Researcher: The target is a DNA packaging protein from Lactobacillales: MAQLDDLKESLKIDGSDEDSVISGYLEAATQYVKGAVGDDNKFWNDEKVKPLFNIAVLSLAGAYYTYRIPIVDVQSYEIDLTLNSIIGQLRGMYALSESVNENA

The starting design is an 85-residue minibinder: SLRELREKGKKGLNMDLFAFLFMHLSRAFKAAIYDIDRSIKILEETLEYLKEIRDKPGIKKENVYSAEALINITKDVLAYLRARQ

Predicted structure:
């Protein structure tokens, strides 16, 4: 998976022993970001959205991994201003995409 | 560090670079508890680098989007910290 490989490279992880844990963090981060923004698959496949989505997910999953947060506790992780800023950008784009789709 | 990120960027613009830049922004923001003036300087230098990336001739659109997103984040964080200097 491209996200899994990208995160491992960012964290300088060699080998595959932790792939299951890292994939769990990626899934948790994905669910958080989509839950905060919206779940329309057409939106998430938009070429302008994909880079921002990947930055948010990789960064949040990277934080989960760095602090070794158990999967059941990821909701307690405090999100800082930088992640809230990119989620805000995604929320604005999502609202605009809903308006454009209604008029198409 | 920003020096290491600049060296990584010379090898190419990819998602790893932008993820590292984002983590760098988060780390610099959190360090403001200890030294807000230094954090602001680091963020200002990072903003300059992000603008260099955005304005690079021949840059792919996906990298423009990533750079602009990080520019917006950096401006938000700087505004927050400058209000609290």
């Amino acid at each position: 998976m491209a996200q899994l490989d990208d995160l491992k490279e960012s964290l300088k992880i060699d080998g595959s022993d932790e792939d299951s844990v890292i994939s769990g963090y990626l899934e948790a981060a994905t669910q958080y970001v989509k839950g905060a923004v919206g779940d329309d698959n057409k939106f998430w496949n938009d070429e302008k959205v994909k880079p921002l989505f990947n930055i948010a997910v990789l960064s949040l999953a990277g934080a989960y991994y760095t602090y070794r947060i158990p999967i059941v506790d990821v909701q307690s992780y405090e999100i800082d201003l930088t992640l809230n800023s990119i989620i805000g950008q995604l929320r604005g784009m999502y609202a605009l995409s809903e308006s454009v789709n209604e008029n198409a | 560090s920003l020096r290491e990120l600049r060296e990584k960027g010379k090898k190419g613009l990819n998602m790893d670079l932008f993820a590292f830049l984002f983590m760098h922004l988060s780390r610099a923001f959190k360090a403001a508890i200890y030294d807000i003036d230094r954090s602001i300087k680091i963020l200002e230098e990072t903003l300059e680098y992000l603008k260099e990336i955005r304005d690079k001739p021949g840059i792919k659109k996906e990298n423009v989007y990533s750079a602009e997103a990080l520019i917006n984040i950096t401006k938000d964080v700087l505004a927050y910290l400058r209000a609290r200097q």

Where do they meet?

Modeller: Binder helices 2 and 4 lie against a mostly helical site. The target offers hydrophobic side chains, including Ile55, Leu58, Leu81 and Ile86, alongside polar Ser10, Ser85 and Gln89 and acidic Asp6, Glu9 and Asp80. All structures and binding changes here are computed predictions, not laboratory measurements.

Researcher: Binder Ser66, in helix 4, grazes target Pro51 and Ile55. Any binding penalty from Ser66 to Met?

Modeller: None is predicted, and no bonus either, so Ser66 stays. Methionine rests against both residues, but binder Asn72 loses its hydrogen bond to target Gln89, possibly offsetting the added contact.

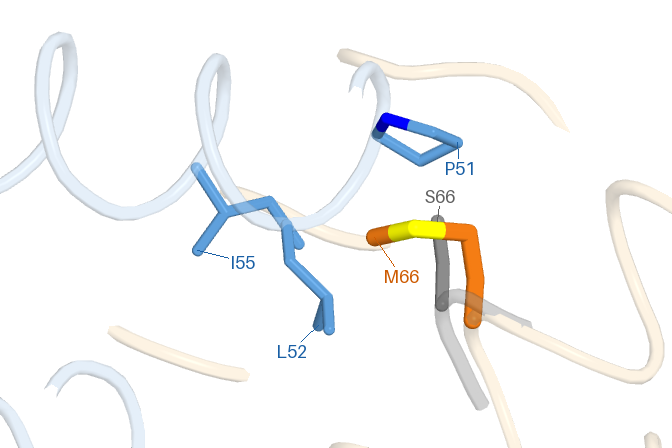
Ser66 to Met, with the old side chain gray, the new one orange, and target Pro51, Leu52 and Ile55 blue. The close-ups each come from a single predicted structure, whose polar contacts are dashed; the text follows the consensus of the predictions, so the two can differ.

Researcher: In helix 4, Leu70 has no steady target contact and Val77 meets target Leu81. How would binding shift if the binder took on Leu70 to Asp and Val77 to His?

Modeller: It would likely weaken, so neither is kept. The candidate cannot be placed reliably on the target. Replacing two hydrophobic residues with polar ones may disturb packing, though either could be responsible.

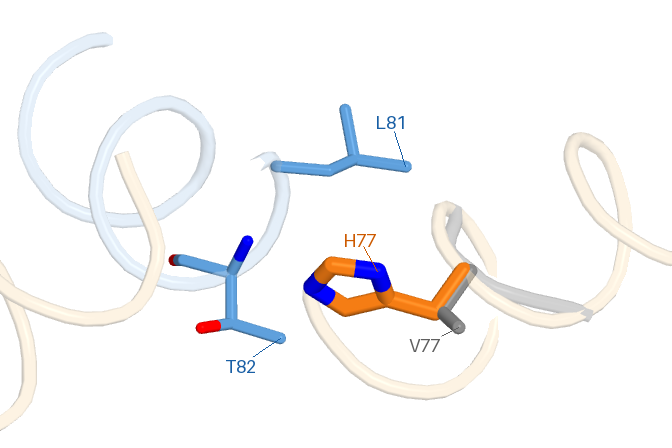
Val77 to His, laid onto the earlier design's pose, beside target Leu81 and Thr82.

Researcher: Binder Asp16, in helix 2, touches target Glu9 and sits near the like charges of both Glu9 and Asp6. Describe the predicted binding consequence of Asp16 to Tyr.

Modeller: Decline. No dependable bound arrangement emerges, and Asp16 stays. Tyrosine removes the negative charge, but its ring may be too bulky here.

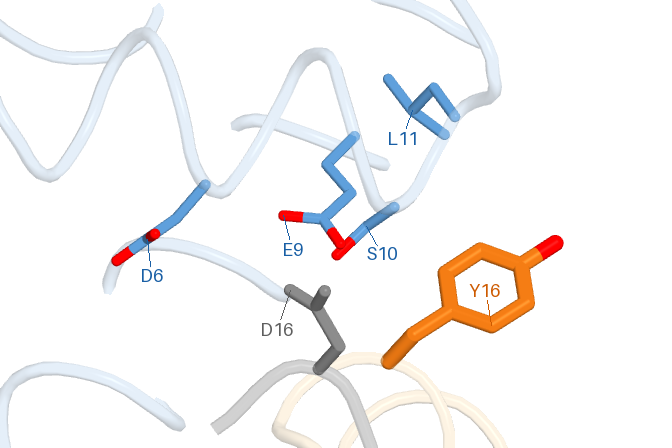
Asp16 to Tyr, with target Asp6, Glu9, Ser10 and Leu11.

Researcher: Binder Phe29, in helix 2, leans on target Leu81. Ala69, in helix 4, touches target Leu52 and has a backbone hydrogen bond to Gln89. Is it true that Phe29 to Met with Ala69 to Ser would leave binding unaffected?

Modeller: No, predicted binding drops, and both are discarded. The new contacts are uncertain. Losing the aromatic ring or putting a hydroxyl beside a leucine could each weaken hydrophobic packing.

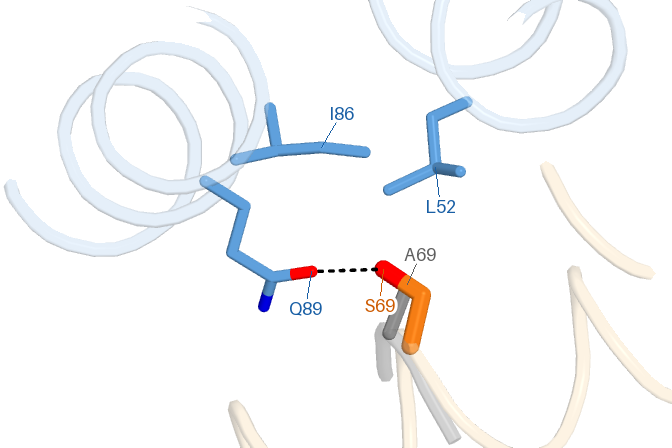
Ala69 to Ser, with target Leu52, Ile86 and Gln89.

Researcher: Binder Tyr65, in helix 4, lies against target Glu47, Lys48 and Pro51. Can you tell me whether Tyr65 to Arg damages the interface?

Modeller: Yes, binding likely suffers, so Tyr65 stays. The candidate has no trustworthy placement. A flat ring probably covers proline and the neighbouring side-chain carbons better than flexible, charged arginine does.

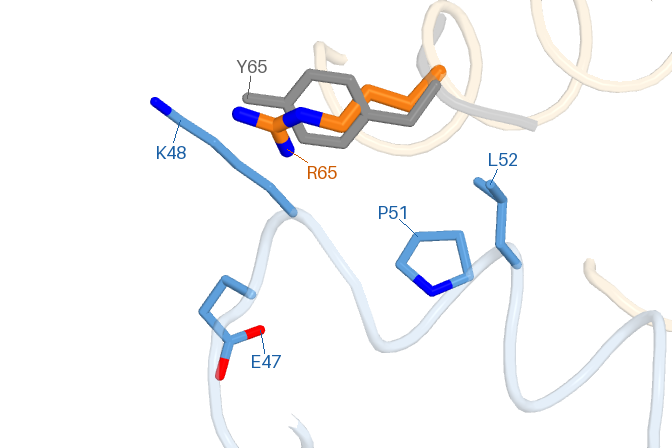
Tyr65 to Arg, with target Glu47, Lys48, Pro51 and Leu52.

Researcher: Binder Asp76, in helix 4, hydrogen-bonds to target Ser85. Any binding penalty from Asp76 to Ser?

Modeller: Yes, a predicted penalty, and Asp76 is retained. How this candidate sits is unclear, but serine may be too short to reach the hydroxyl that aspartate engages.

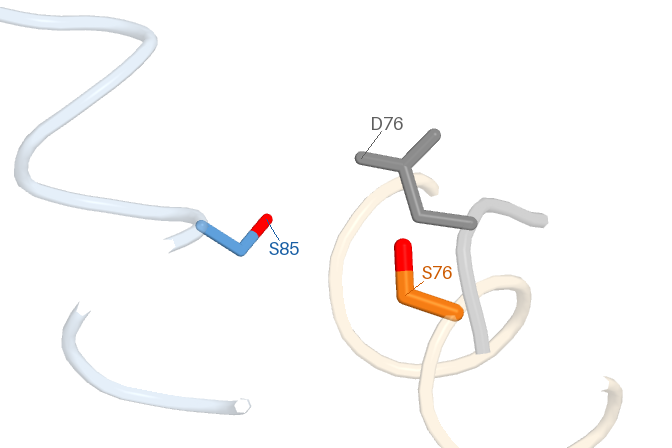
Asp76 to Ser, with target Ser85.

Researcher: Lys30, in helix 2, rests on target Asp80 and forms a salt bridge with it. How would binding shift if the binder took on Lys30 to Trp?

Modeller: It would probably not shift, so Lys30 stays. Tryptophan touches Asp80 and hydrogen-bonds to it, which may compensate for the lost salt bridge.

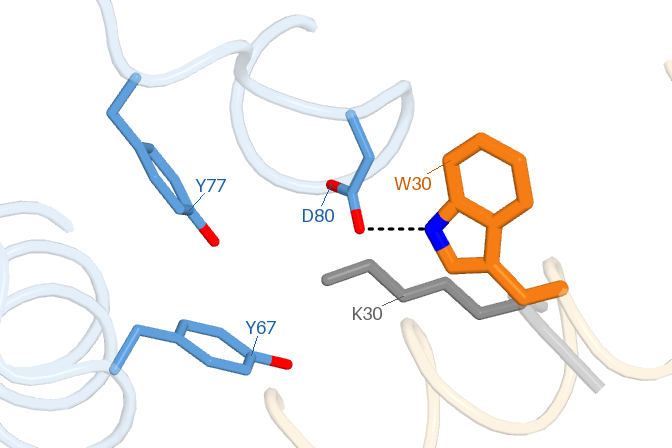
Lys30 to Trp, with target Tyr67, Tyr77 and Asp80.

Researcher: Return to binder Ala69, beside target Leu52 and Gln89. Give me the predicted consequence of Ala69 to Glu.

Modeller: Decline. Alanine stays, and the candidate's contacts cannot be read reliably. A longer, charged side chain probably fits poorly beside Leu52, where the binder's backbone comes close to the target.

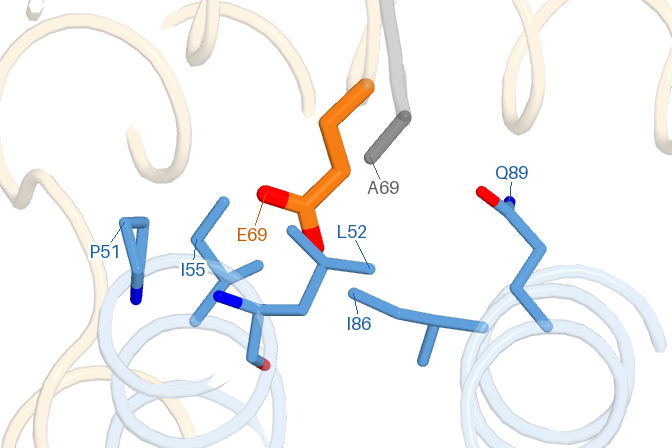
Ala69 to Glu, laid onto the earlier design's pose, near target Leu52, Ile55, Ile86 and Gln89.

Researcher: Binder Asn72, in helix 4, touches and hydrogen-bonds to target Gln89. Is it true that Asn72 to Thr would leave binding unaffected?

Modeller: Yes, essentially unaffected in the prediction, and Asn72 remains. Threonine keeps the contact without the hydrogen bond, suggesting that this bond contributes little.

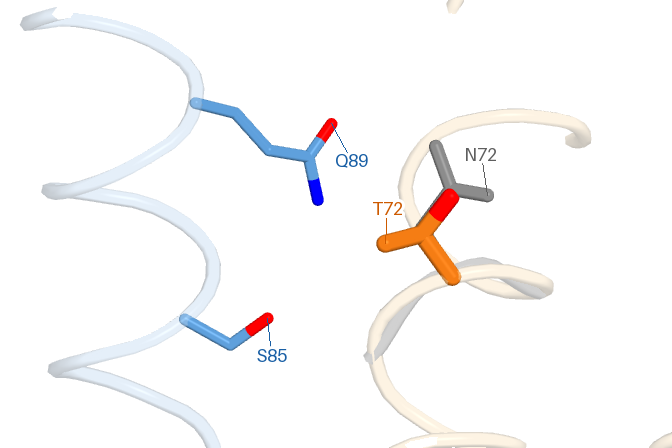
Asn72 to Thr, with target Ser85 and Gln89.

Researcher: Binder Ile73, in helix 4, presses against target Thr82, Ser85 and Ile86. Can you tell me whether Ile73 to Ala damages the interface?

Modeller: No, it likely benefits binding greatly, and this candidate becomes the working design. Alanine only brushes those residues and target Gln89. Elsewhere, binder Leu25, Leu70 and Asp76 settle against target Thr82, Ile55 and Ser85 respectively, while binder Phe20 loses its packing against target Ser10. The branched isoleucine may have been propping the surfaces apart.

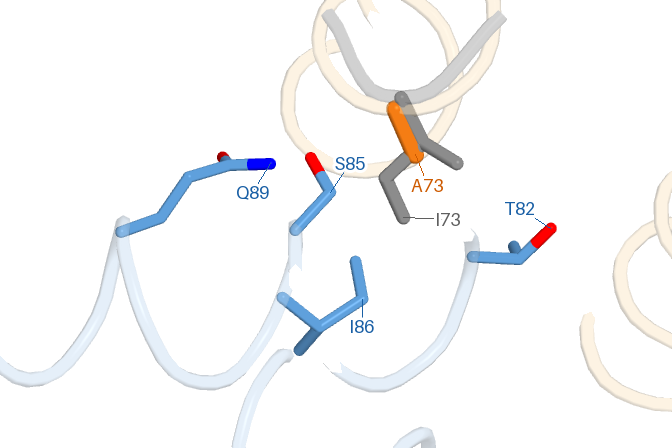
Ile73 to Ala, with target Thr82, Ser85, Ile86 and Gln89.

Researcher: In that design, binder Phe22, in helix 2, contacts target Ser59, Thr82 and Leu83, while binder Asp76 touches and hydrogen-bonds to target Ser85. Any binding penalty from Phe22 to Trp with Asp76 to Pro?

Modeller: Yes, a large predicted penalty, so neither is kept. No reliable complex emerges. Tryptophan may crowd its site, while proline removes the hydrogen-bonding group and may distort helix 4. Their effects cannot be separated.

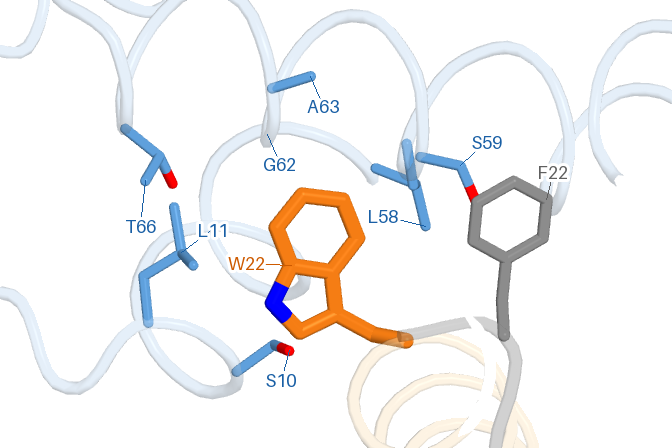
Phe22 to Trp, with target residues including Leu11, Leu58 and Ser59.

Researcher: In helix 4, Glu68 has no consistent target partner, and Leu70 now meets target Ile55. How would binding shift if the binder took on Glu68 to Asp and Leu70 to Arg?

Modeller: It would likely weaken sharply, and both are dropped. The placement is uncertain. Arginine would bring charge to a hydrophobic contact, and aspartate favors helices less than glutamate, so either may contribute.

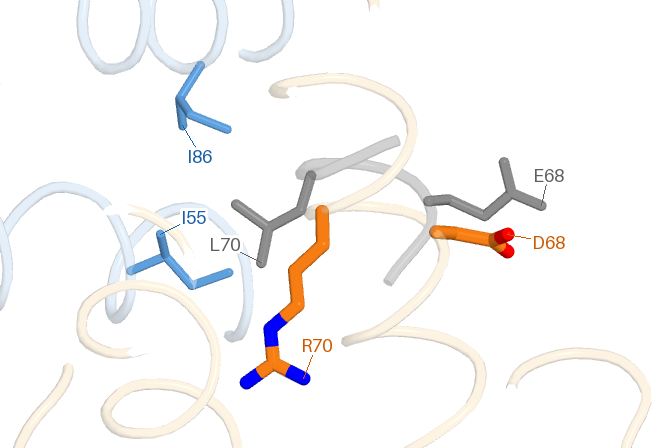
Leu70 to Arg and Glu68 to Asp, laid onto the earlier design's pose, with target Ile55 and Ile86.

Researcher: Binder Asp16 still touches like-charged target Glu9, and binder Tyr80, in helix 4, rests on target Leu81. What is predicted for Asp16 to Gln with Tyr80 to Met?

Modeller: Decline. It is a large one, so the working design stands. Both new residues keep those partners. Binder Phe20 and Lys30 gain contact with target Ser10 and Asp80 respectively, and binder Leu25 loses target Thr82. These contacts do not explain such a drop, and neither substitution can be singled out.

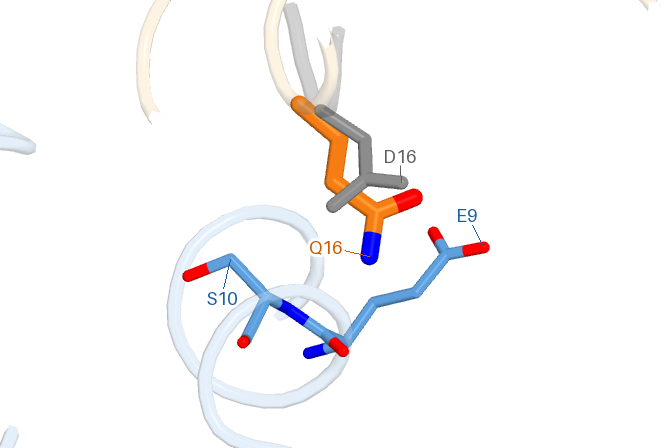
Asp16 to Gln, with target Glu9 and Ser10.

Researcher: At that same position beside target Glu9, is it true that Asp16 to Ser would leave binding unaffected?

Modeller: No, predicted binding rises, and Ser16 joins Ala73 in the working design. Serine touches target Asp6, Glu9 and Ser10 and hydrogen-bonds to Glu9, which also gains a salt bridge from binder Lys8. Binder Met15 and Lys30 pick up target Asp6 and Asp80 respectively, though binder Leu25 loses target Thr82. Tyrosine and glutamine also remove the repulsion, so the benefit probably depends on doing so with a small hydrogen-bond donor.

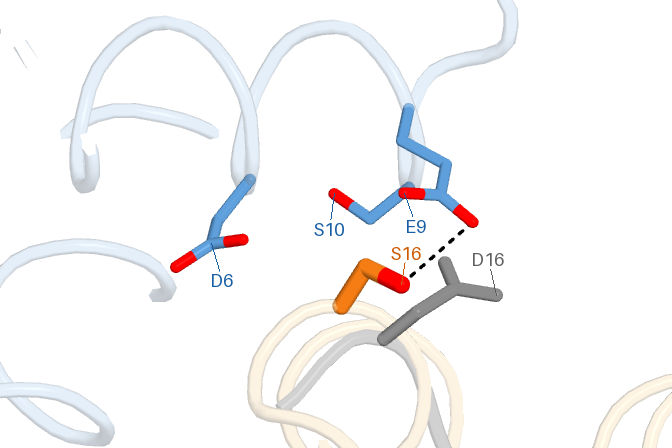
Asp16 to Ser, with target Asp6, Glu9 and Ser10.

Researcher: In binder helix 2, Ala19 contacts target Leu58 and Phe20 just skims target Ser10. Can you tell me whether Ala19 to Val with Phe20 to Gln damages the interface?

Modeller: No, the pair likely benefits binding, and both are carried forward. Valine reaches Ser10 as well as Leu58, while glutamine lies against Ser10 and hydrogen-bonds to its backbone. Binder Asn14 gains a hydrogen bond to target Glu9, and binder Phe22 and Leu25 regain target Ile55 and Thr82 respectively. Binder Ser16 loses target Asp6. Fuller packing and a polar partner for the backbone may both help, but neither substitution is isolated.

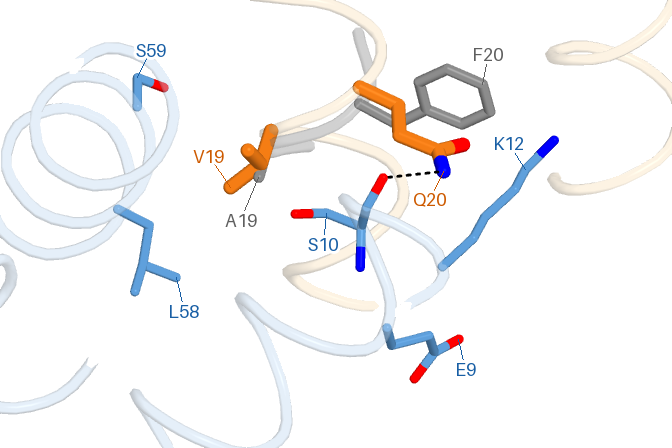
Ala19 to Val and Phe20 to Gln, with target Glu9, Ser10, Lys12, Leu58 and Ser59.

Researcher: Binder Met15, in helix 2, nestles against target Asp6, Asn54, Ile55 and Leu58. Any binding penalty from Met15 to Leu?

Modeller: None expected, and no bonus either, so Met15 stays. Leucine keeps the same partners, although binder Asn14 loses its hydrogen bond to target Glu9. A similarly sized hydrophobic side chain seems to serve equally well.

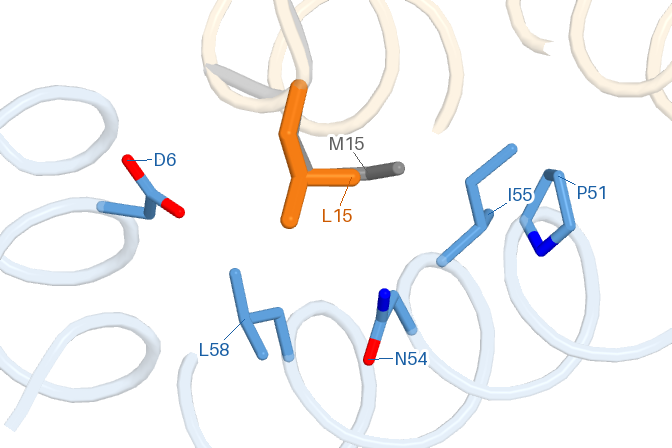
Met15 to Leu, with target Asp6, Pro51, Asn54, Ile55 and Leu58.

Researcher: Which design is best overall?

Modeller: The one carrying Ile73 to Ala, Asp16 to Ser, Ala19 to Val and Phe20 to Gln. Its interface is modelled with confidence, and its predicted binding is far better than the starting design's. Its sequence is: SLRELREKGKKGLNMSLFVQLFMHLSRAFKAAIYDIDRSIKILEETLEYLKEIRDKPGIKKENVYSAEALINATKDVLAYLRARQ

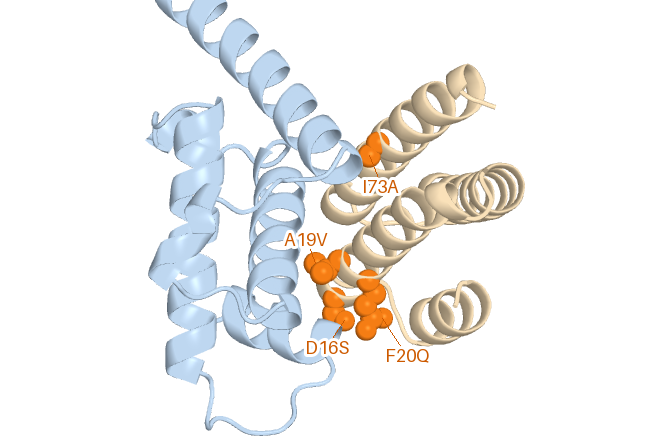
The whole final complex, with the target pale blue, the binder pale orange, and side chains that differ from the start as orange spheres.

Researcher: What does this target want from a binder?

Modeller: The predictions favor small side chains at two binder positions: alanine at 73, facing target Ile86, and serine at 16, donating a hydrogen bond to target Glu9. They also favor binder Val19 and Gln20 together near target Ser10, Tyr65 over target Pro51, Ala69 beside target Leu52, and Asp76 reaching target Ser85.

The modelled hydrophobic contact runs through binder Met15, Phe22 and Leu70 around target Ile55, and binder Phe29, Val77 and Tyr80 around target Leu81. Binder positions 15, 30, 66 and 72 tolerate the alternatives tried.

In the binder, the predictions argue against bulk at 73, an acid or a large ring at 16, arginine at 65, glutamate at 69 and serine at 76. Charge at 70 and proline within helix 4 also look worth avoiding, though that evidence comes only from paired substitutions.